Nanobody edits against the Jannaschia aquimarina toxin

The target is a toxin from Jannaschia aquimarina, possibly one domain of it, and the binder is a nanobody; both are numbered sequentially along the chains shown.

Target sequence: MGERWTLTQRAEGDLADIWRFGVRKWSIEQADRYQDAILDVLDMLGRHPGIAPRRDHLLPGLRAFPHASHVIFYRATDPDRGGIEILRIGHGRQDWSALIR

Starting binder sequence: EVQLVESGGGVVQPGGSLRLSCAASGSISNIEQMAWYRQAPGKQRELVALINDEGLTVSADSVKGRFTISRVNAKDTVYLQMNSLRPEDTALYYCYMNTVVNNRFDFYWGQGTLVTVSS

Modelled complex:
């Protein structure tokens, strides 16, 4: 019922960076709309955590979901609680190993 | 060099159906996800439906039960069957595919195909 996702501090920073870039590139209004779209995707991932394939070689349980020009990295939270934890939100073609480290 | 080419857009009356298709013009190895996004005037591009390489799908709540995504891996092709179309489905529909190369995603977007639902 409540949040099915949480953000790490690094992911919070990533989201803030994306918002600031959007403000510089477009407008506050467009940056807000894009952020809202990302949050809607996080809700969907919380409902469908298995939609993205596992990338266990980078981090056990890691999954990576592309959205527009960004990639959302997440994993399942505590099995007793359910939900997902968003670890990073990276730019499109960034190297995953550098981003996840 | 790889281009995604959408087709199937057009003008249709409310309640009607359309089938969008999208194929890669070149060879793309290991396509993991294929998807359709749409963008209406004044709105952000939004995910409509996505299908992964195992055949699992997700779709926006606004299209559940009406739109069905499918893919044919041998042809690097993705489809969107749109039934019971409504005026609010009017948008430019973009094909999207991704693949993994050297521990990163590569993303490919189509140019978009216009769907107009009006009487």
């Amino acid at each position: 019922m409540g949040e099915r996702w949480t953000l790490t501090q690094r992911a919070e920073g990533d989201l803030a960076d994306i918002w600031r870039f959007g403000v510089r590139k477009w407008s506050i209004e467009q940056a807000d709309r894009y952020q809202d779209a990302i949050l809607d995707v996080l809700d969907m991932l919380g409902r469908h955590p298995g939609i993205a394939p596992r990338r266990d070689h980078l981090l056990p349980g890691l999954r990576a979901f592309p959205h527009a020009s960004h990639v959302i990295f997440y994993r399942a939270t505590d099995p007793d609680r359910g939900g997902i934890e968003i670890l990073r939100i990276g730019h499109g073609r960034q190297d995953w190993s550098a981003l996840i480290r | 060099e790889v281009q995604l080419v959408e087709s199937g857009g057009g003008v249709v009356q409310p309640g009607g159906s359309l089938r969008l298709s999208c194929a890669a013009s070149g060879s793309i190895s290991n396509i993991e996800q294929m998807a359709w996004y749409r963008q209406a005037p004044g709105k952000q591009r939004e995910l409509v439906a996505l299908i992964n390489d195992e055949g699992l799908t997700v779709s926006a709540d606004s299209v559940k039960g009406r739109f069905t995504i499918s893919r044919v891996n041998a042809k690097d092709t993705v489809y969107l069957q749109m039934n019971s179309l409504r005026p609010e489905d009017t948008a430019l529909y973009y094909c999207y595919m991704n693949t993994v190369v050297n521990n990163r995603f590569d993303f490919y977007w189509g140019q978009g195909t216009l769907v107009t639902v009006s009487s």

The structures here are a prediction model's output, and the changes in binding reflect how favorably that model rates each variant's interface; none of it is measured.

Round 1 edits two CDR3 positions of the starting design, N98M and R104I. Asn98 lies lightly against the target's Pro66, and Arg104 skims the target's Arg93, Gln94, Asp95 and Trp96. If N98M and R104I were made, binding of this binder to the target would probably be compromised. The model doesn't settle on a pose, so there are no new contacts to read. One possible reason is that Ile104 gives up a positive charge close to the target's Asp95. The starting design stays the running best.

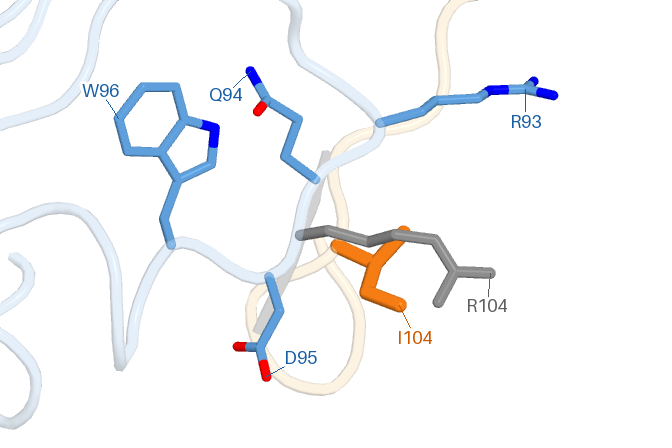
The R104I edit with the target's Arg93, Gln94, Asp95 and Trp96; the old side chain is gray, the new one orange and the target's residues blue. Here and below, any dashes link polar atoms that lie close in one sampled model; some don't hold up in repeat predictions, and the text doesn't count them.

Round 2 is a single edit, F105R, in the middle of CDR3. Phe105 sits on a greasy patch made by the target's Ala64, Pro66, Val71 and Trp96. Next to the running best, the F105R variant is predicted to bind the target far worse. No reliable pose comes out. Arginine is charged and the patch is mostly hydrophobic, which probably explains the loss. The starting design remains the running best.

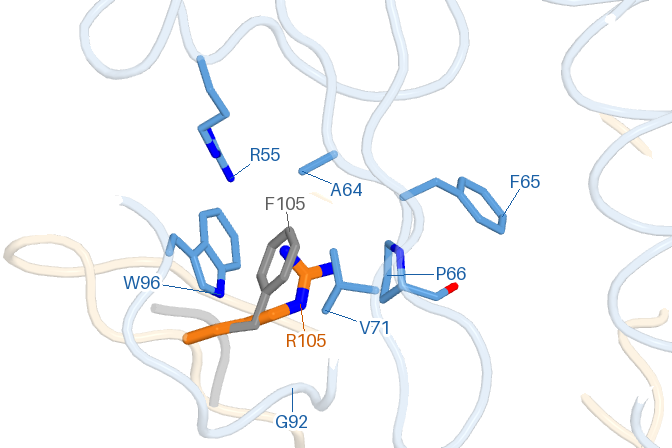
The F105R edit with target residues including Ala64, Pro66, Val71 and Trp96.

Round 3 is also a single edit, F107W, near the end of CDR3, where Phe107 rests on the target's Pro66 and Gly92. Flagging F107W: probably indistinguishable from the running best. Trp107 keeps Gly92 but lets go of Pro66. Elsewhere, the binder's Tyr37 loses a hydrogen bond to the backbone of the target's Ala68, Gln44 loses its contact with Tyr34, and Tyr96 loses Pro66. The swap trades one large aromatic for another, which may be why so little changes overall. The edit isn't carried forward.

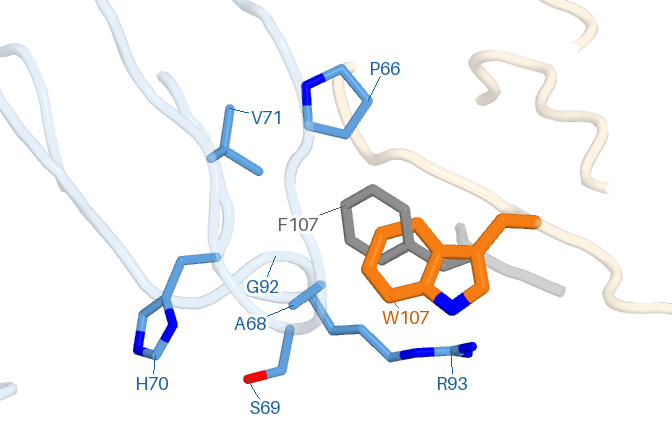
The F107W edit with target residues including Pro66, Ser69, Gly92 and Arg93.

Round 4 combines E32V in CDR1, L56I in CDR2 and Y96F in CDR3. Glu32 forms a salt bridge with the target's Arg55, Leu56 grazes Gly50 and Ile51, and Tyr96 lies against Pro66. After E32V, L56I and Y96F, the predicted affinity for the target is much lower. The pose is uncertain, so the contacts can't say which edit matters most. Valine can't pair with Arg55 as glutamate does, which is a likely part of the cost. The starting design stays in place.

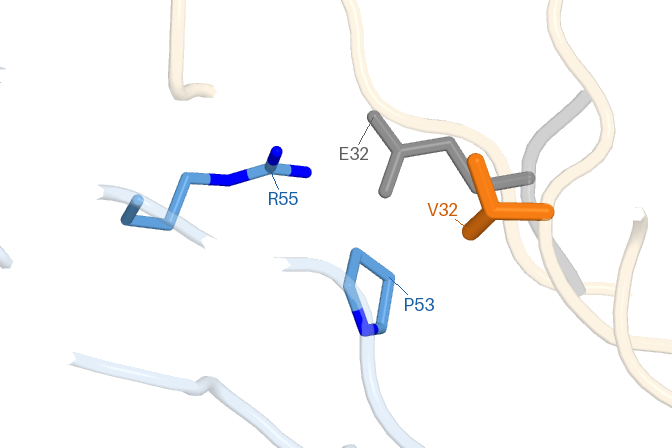
The E32V edit with the target's Pro53 and Arg55.

Round 5 pairs L56V in CDR2 with R104L in CDR3. In the running best, Leu56 only brushes the target's Gly50 and Ile51, and Arg104 skims the stretch from Arg93 to Trp96. The L56V, R104L variant is predicted to show weaker binding than the running best. Val56 does settle on Ile51, and Glu32 gains Pro53, but Leu104 is left with a faint touch on Gln94. The binder's Gln33, Tyr37 and Val100 each lose a contact as well. As in the first round, the lost positive charge near Asp95 may contribute, though two edits are mixed here. Neither is kept.

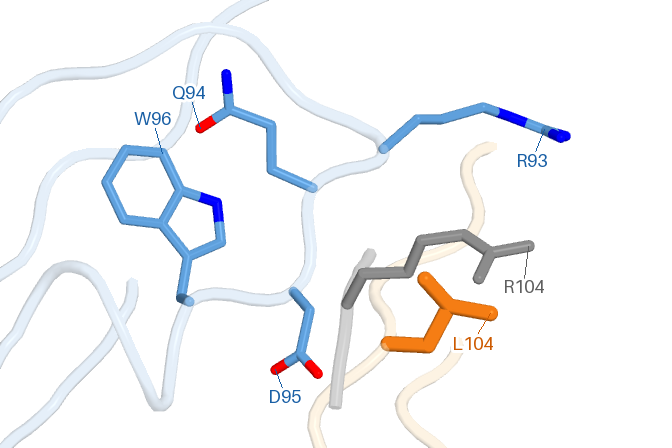
The R104L edit with the target's Arg93, Gln94, Asp95 and Trp96.

Round 6 makes V58N in CDR2 and F107E in CDR3. Val58 nestles against the target's Met44, His48 and Ile51, while Phe107 covers Pro66 and Gly92. If V58N and F107E were made, binding of this binder to the target would probably be severely compromised. Again the model offers no dependable pose. Both edits put polar or charged groups where hydrophobic ones had been, a plausible reason, but the round can't divide the blame. The running best is unchanged.

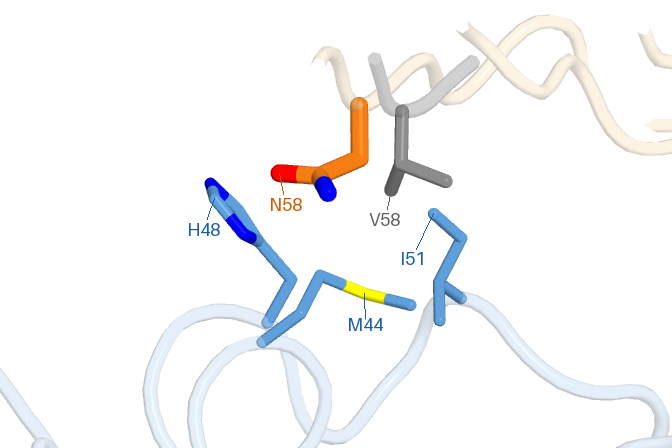
The V58N edit with the target's Met44, His48 and Ile51.

Round 7 joins N52H in CDR2 with F105L in CDR3. Asn52 hydrogen-bonds to the backbone of the target's Ile51 and rests on that residue; Phe105 covers Ala64, Pro66, Val71 and Trp96. Next to the running best, the N52H, F105L variant is predicted to bind the target worse. His52 keeps its hydrogen bond and adds Pro53. Leu105 holds Pro66 and Val71 and picks up Gly92, including a backbone-to-backbone hydrogen bond, but drops Ala64 and Trp96. Leucine is smaller than phenylalanine and not aromatic, so it may fill this patch less well. The starting design is still the one to beat.

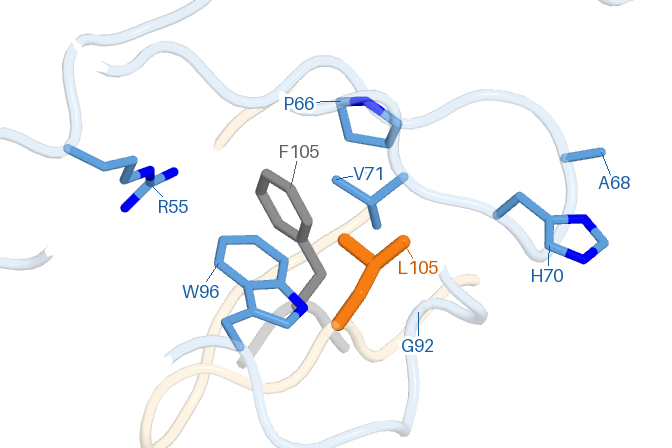
The F105L edit with target residues including Pro66, Val71, Gly92 and Trp96.

Round 8 tries T57R in CDR2 and N103K in CDR3. Thr57 hardly meets the target's Ile51. Asn103 hydrogen-bonds to the target's His57, and its backbone bonds to that of Trp96. Flagging T57R with N103K: probably looser than the running best. The pose can't be trusted, so the contacts don't explain the result. It may be that a long, positively charged lysine is a poor stand-in for asparagine beside His57. Both edits are dropped.

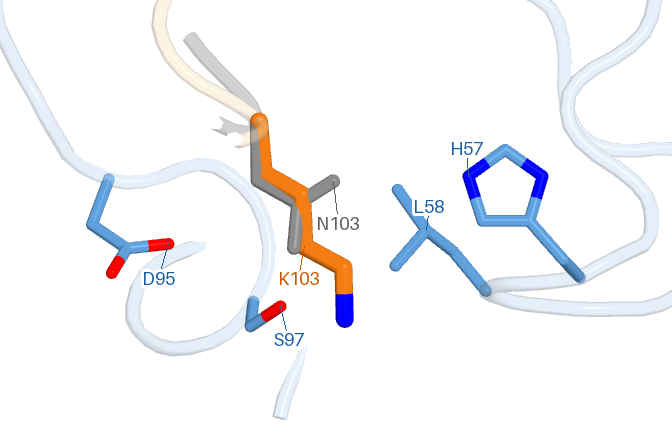
The N103K edit with the target's His57, Leu58, Asp95 and Ser97.

Round 9 is N98A alone. Asn98, in CDR3, lies lightly against the target's Pro66. After N98A, the predicted affinity for the target is higher. Ala98 now sits firmly on Pro66. The binder's Glu32 reaches Pro53, Gln33 hydrogen-bonds to the backbone of Pro66 and Tyr37 hydrogen-bonds to His67, while Tyr96 loses Pro66. A small nonpolar side chain probably suits proline better than a polar one does. N98A is carried forward into the new running best.

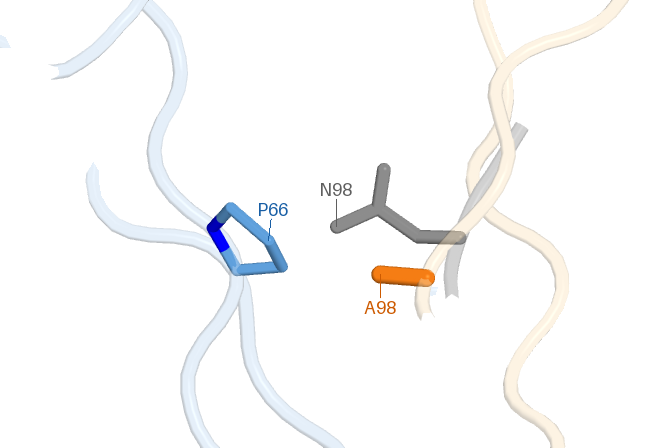
The N98A edit with the target's Pro66.

Round 10 adds N103D and F107L, both in CDR3. In the running best, Asn103 touches the target's Trp96 and bonds to it backbone to backbone, and Phe107 lies over Pro66, Ser69 and Gly92. The N103D, F107L variant is predicted to show stronger binding than the running best. Asp103 keeps Trp96, hydrogen-bonds to His57 and also touches His57 and Leu58. Leu107 is left with Ser69 only, and the neighboring Arg104 forms a salt bridge with the target's Asp95. The acidic side chain next to His57 is a reasonable source of the gain, but the two edits aren't separated. Both are carried forward.

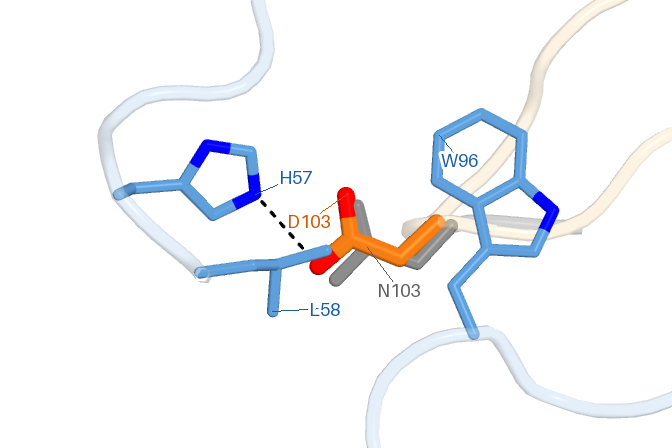
The N103D edit with the target's His57, Leu58 and Trp96.

Round 11 makes E32Q in CDR1 with D53S and L56K in CDR2. Glu32 rests on the target's Pro53 and forms a salt bridge with Arg55, Asp53 has no steady contact with the target, and Leu56 lies on Ile51. If E32Q, D53S and L56K were made, binding of this binder to the target would probably be improved. Gln32 keeps Pro53 and hydrogen-bonds to both Arg55 and the backbone of Ala64. Ser53 still touches nothing steadily, and Lys56 only grazes Ile51. Nearby, Gln33 and Phe105 gain Phe65, and Val100 gains Arg55. The extra hydrogen bond from Gln32 may offset the lost salt bridge, but no single edit can claim the result. All three join the running best.

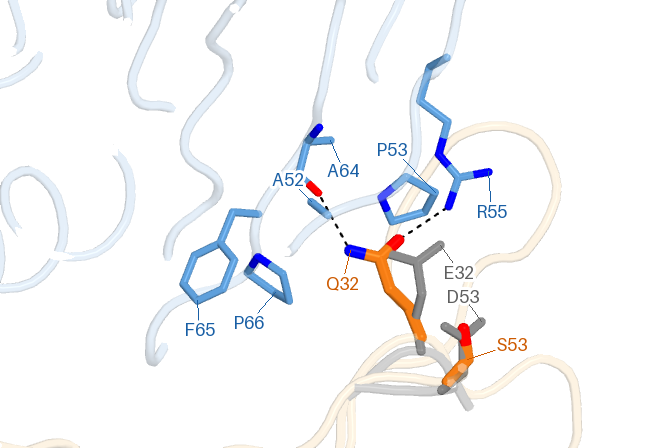
The E32Q and D53S edits with target residues including Pro53, Arg55, Ala64 and Pro66.

Round 12 changes three CDR3 positions: D103N, R104Q and L107F. Asp103 engages the target's His57, Leu58 and Trp96, Arg104 skims Arg93 to Trp96, and Leu107 touches Ser69, Gly92 and Arg93, with a backbone hydrogen bond to Arg93. Next to the running best, the D103N, R104Q, L107F variant is predicted to bind the target far worse. Asn103 still bonds to His57 but no longer rests on it or on Leu58. Gln104 gains a hydrogen bond to the backbone of Arg93, and Phe107 gains Ala68. With gains and losses this mixed, the contacts don't explain so large a drop. The running best stands.

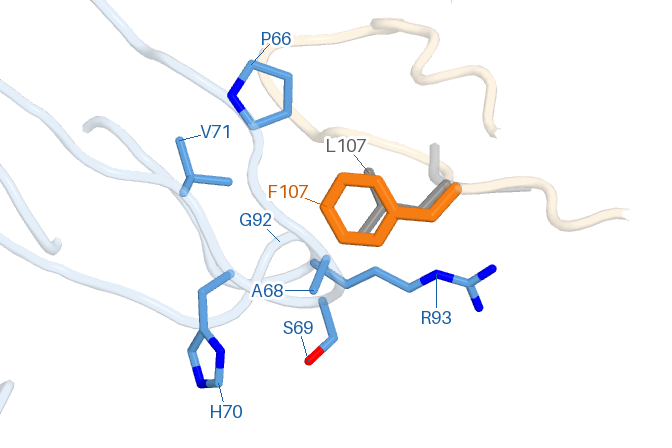
The L107F edit with target residues including Ala68, Ser69, Gly92 and Arg93.

Round 13 tests Q32D, V58A and L107D, one in each CDR. Gln32 hydrogen-bonds to the target's Arg55 and the backbone of Ala64, Val58 sits among Met44, His48 and Ile51, and Leu107 lies on Ser69, Gly92 and Arg93. Flagging Q32D, V58A and L107D: probably looser than the running best. Asp32 and Asp107 form salt bridges with Arg55 and Arg93, and Ala58 keeps all three neighbors. However, the bond to the Ala64 backbone goes, and so does Phe105's contact with Phe65. The new charge pairs apparently don't repay what is lost. Nothing is carried forward.

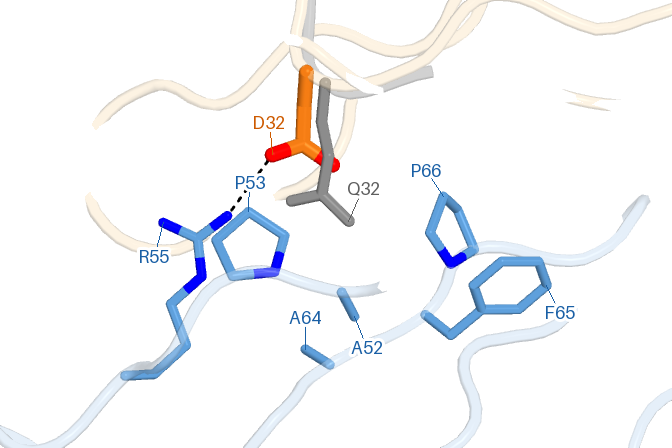
The Q32D edit with target residues including Pro53, Arg55, Ala64 and Pro66.

Round 14 makes Y96L, R104M and F105L in CDR3. Tyr96 rests on the target's Ala68 and hydrogen-bonds to its backbone, Arg104 skims Arg93 to Trp96, and Phe105 covers Ala64, Phe65, Pro66, Val71 and Trp96. After Y96L, R104M and F105L, the predicted affinity for the target is much lower. Leu96 has no steady contact, Met104 only grazes Gly92 and Arg93, and Leu105 loses Ala64, Phe65 and Trp96. Leucine's side chain can't hydrogen-bond as tyrosine's does, which is probably one part of a combined loss. The running best is kept.

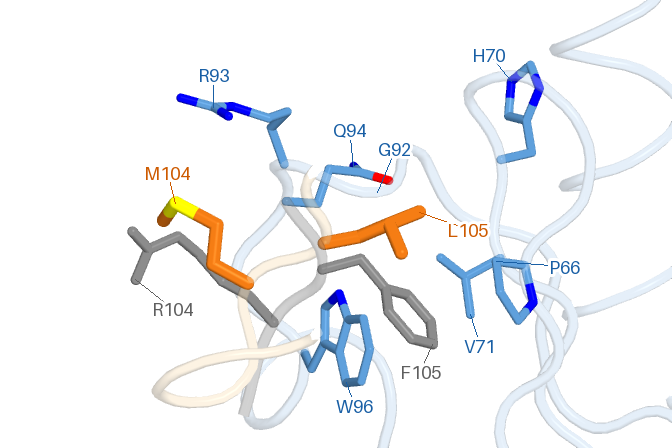
The F105L and R104M edits with target residues including Pro66, Val71, Gly92 and Trp96.

Round 15 combines N52Y in CDR2 with F105V and L107K in CDR3. Asn52 hydrogen-bonds to the backbone of the target's Ile51, Phe105 covers the patch from Ala64 to Trp96, and Leu107 lies beside Arg93. The N52Y, F105V, L107K variant is predicted to show far weaker binding than the running best. No pose is reliable enough to interpret. Lys107 would bring a positive charge near Arg93, a likely source of repulsion, but the other edits may matter as much. None is adopted.

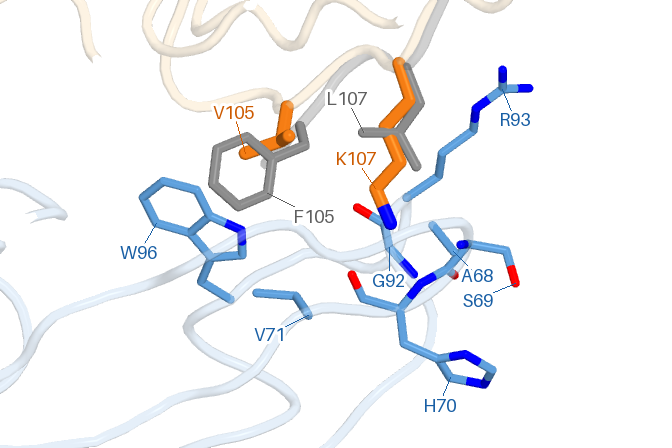
The F105V and L107K edits, laid onto the earlier design's pose, with target residues including Val71, Gly92, Arg93 and Trp96.

Round 16 makes N52R in CDR2 with D103Y and F105V in CDR3. Asn52 again bonds to the backbone of the target's Ile51, Asp103 engages His57, Leu58 and Trp96, and Phe105 covers its hydrophobic patch. If N52R, D103Y and F105V were made, binding of this binder to the target would probably be compromised. The binder is modelled in a different pose: Arg52 forms salt bridges with the target's Asp32 and Asp36, Tyr103 grazes Val23 and Arg24, and Val105 rests on Trp19, Arg20 and Val23. Removing three anchors at once may be what frees the binder to shift. The edits are not kept.

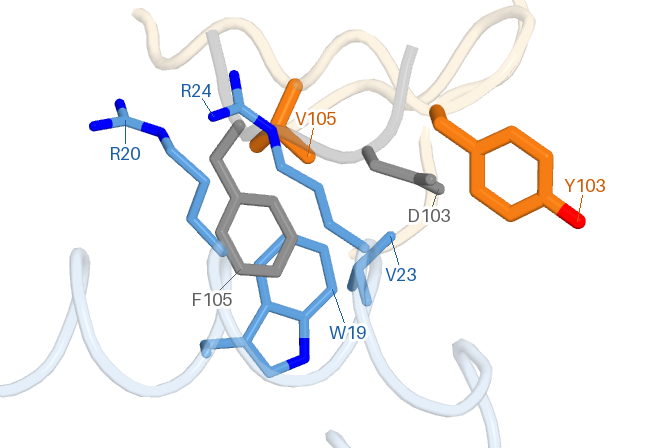
The F105V and D103Y edits, with the old binder laid onto the new pose, and the target's Trp19, Arg20, Val23 and Arg24.

The running best from round 11 is therefore the overall best, with N98A, N103D, F107L, E32Q, D53S and L56K, and its predicted binding is far better than the starting design's.

Final binder sequence: EVQLVESGGGVVQPGGSLRLSCAASGSISNIQQMAWYRQAPGKQRELVALINSEGKTVSADSVKGRFTISRVNAKDTVYLQMNSLRPEDTALYYCYMATVVNDRFDLYWGQGTLVTVSS

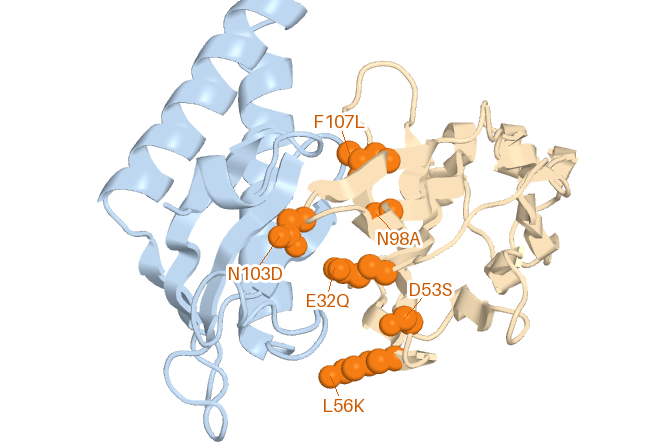
The whole final complex, with the target pale blue, the binder pale orange and the side chains that differ from the start as orange spheres.

What this target wants, as far as the predictions go, is a large aromatic at binder position 105, set against the target's Ala64, Phe65, Pro66, Val71 and Trp96. Arginine fails there on its own, and leucine and valine appear only in losing combinations. Position 98 favors a small nonpolar residue against Pro66, the other lesson that rests on a single edit.

The rest is less certain, because edits came together. Position 103 seems to favor aspartate beside His57, and position 32 a side chain that can hydrogen-bond to Arg55. Asn52, which bonds to the Ile51 backbone, and Tyr96, which bonds to the Ala68 backbone, are best kept, as is Val58 among Met44, His48 and Ile51. Every replacement of Arg104, near Asp95, sits in a losing round. Position 107 tolerates phenylalanine, tryptophan or leucine in some settings, while every charged residue tried there comes with a loss. The predictions favor avoiding charge on the hydrophobic patch, and not counting on a new salt bridge to make up for lost contacts.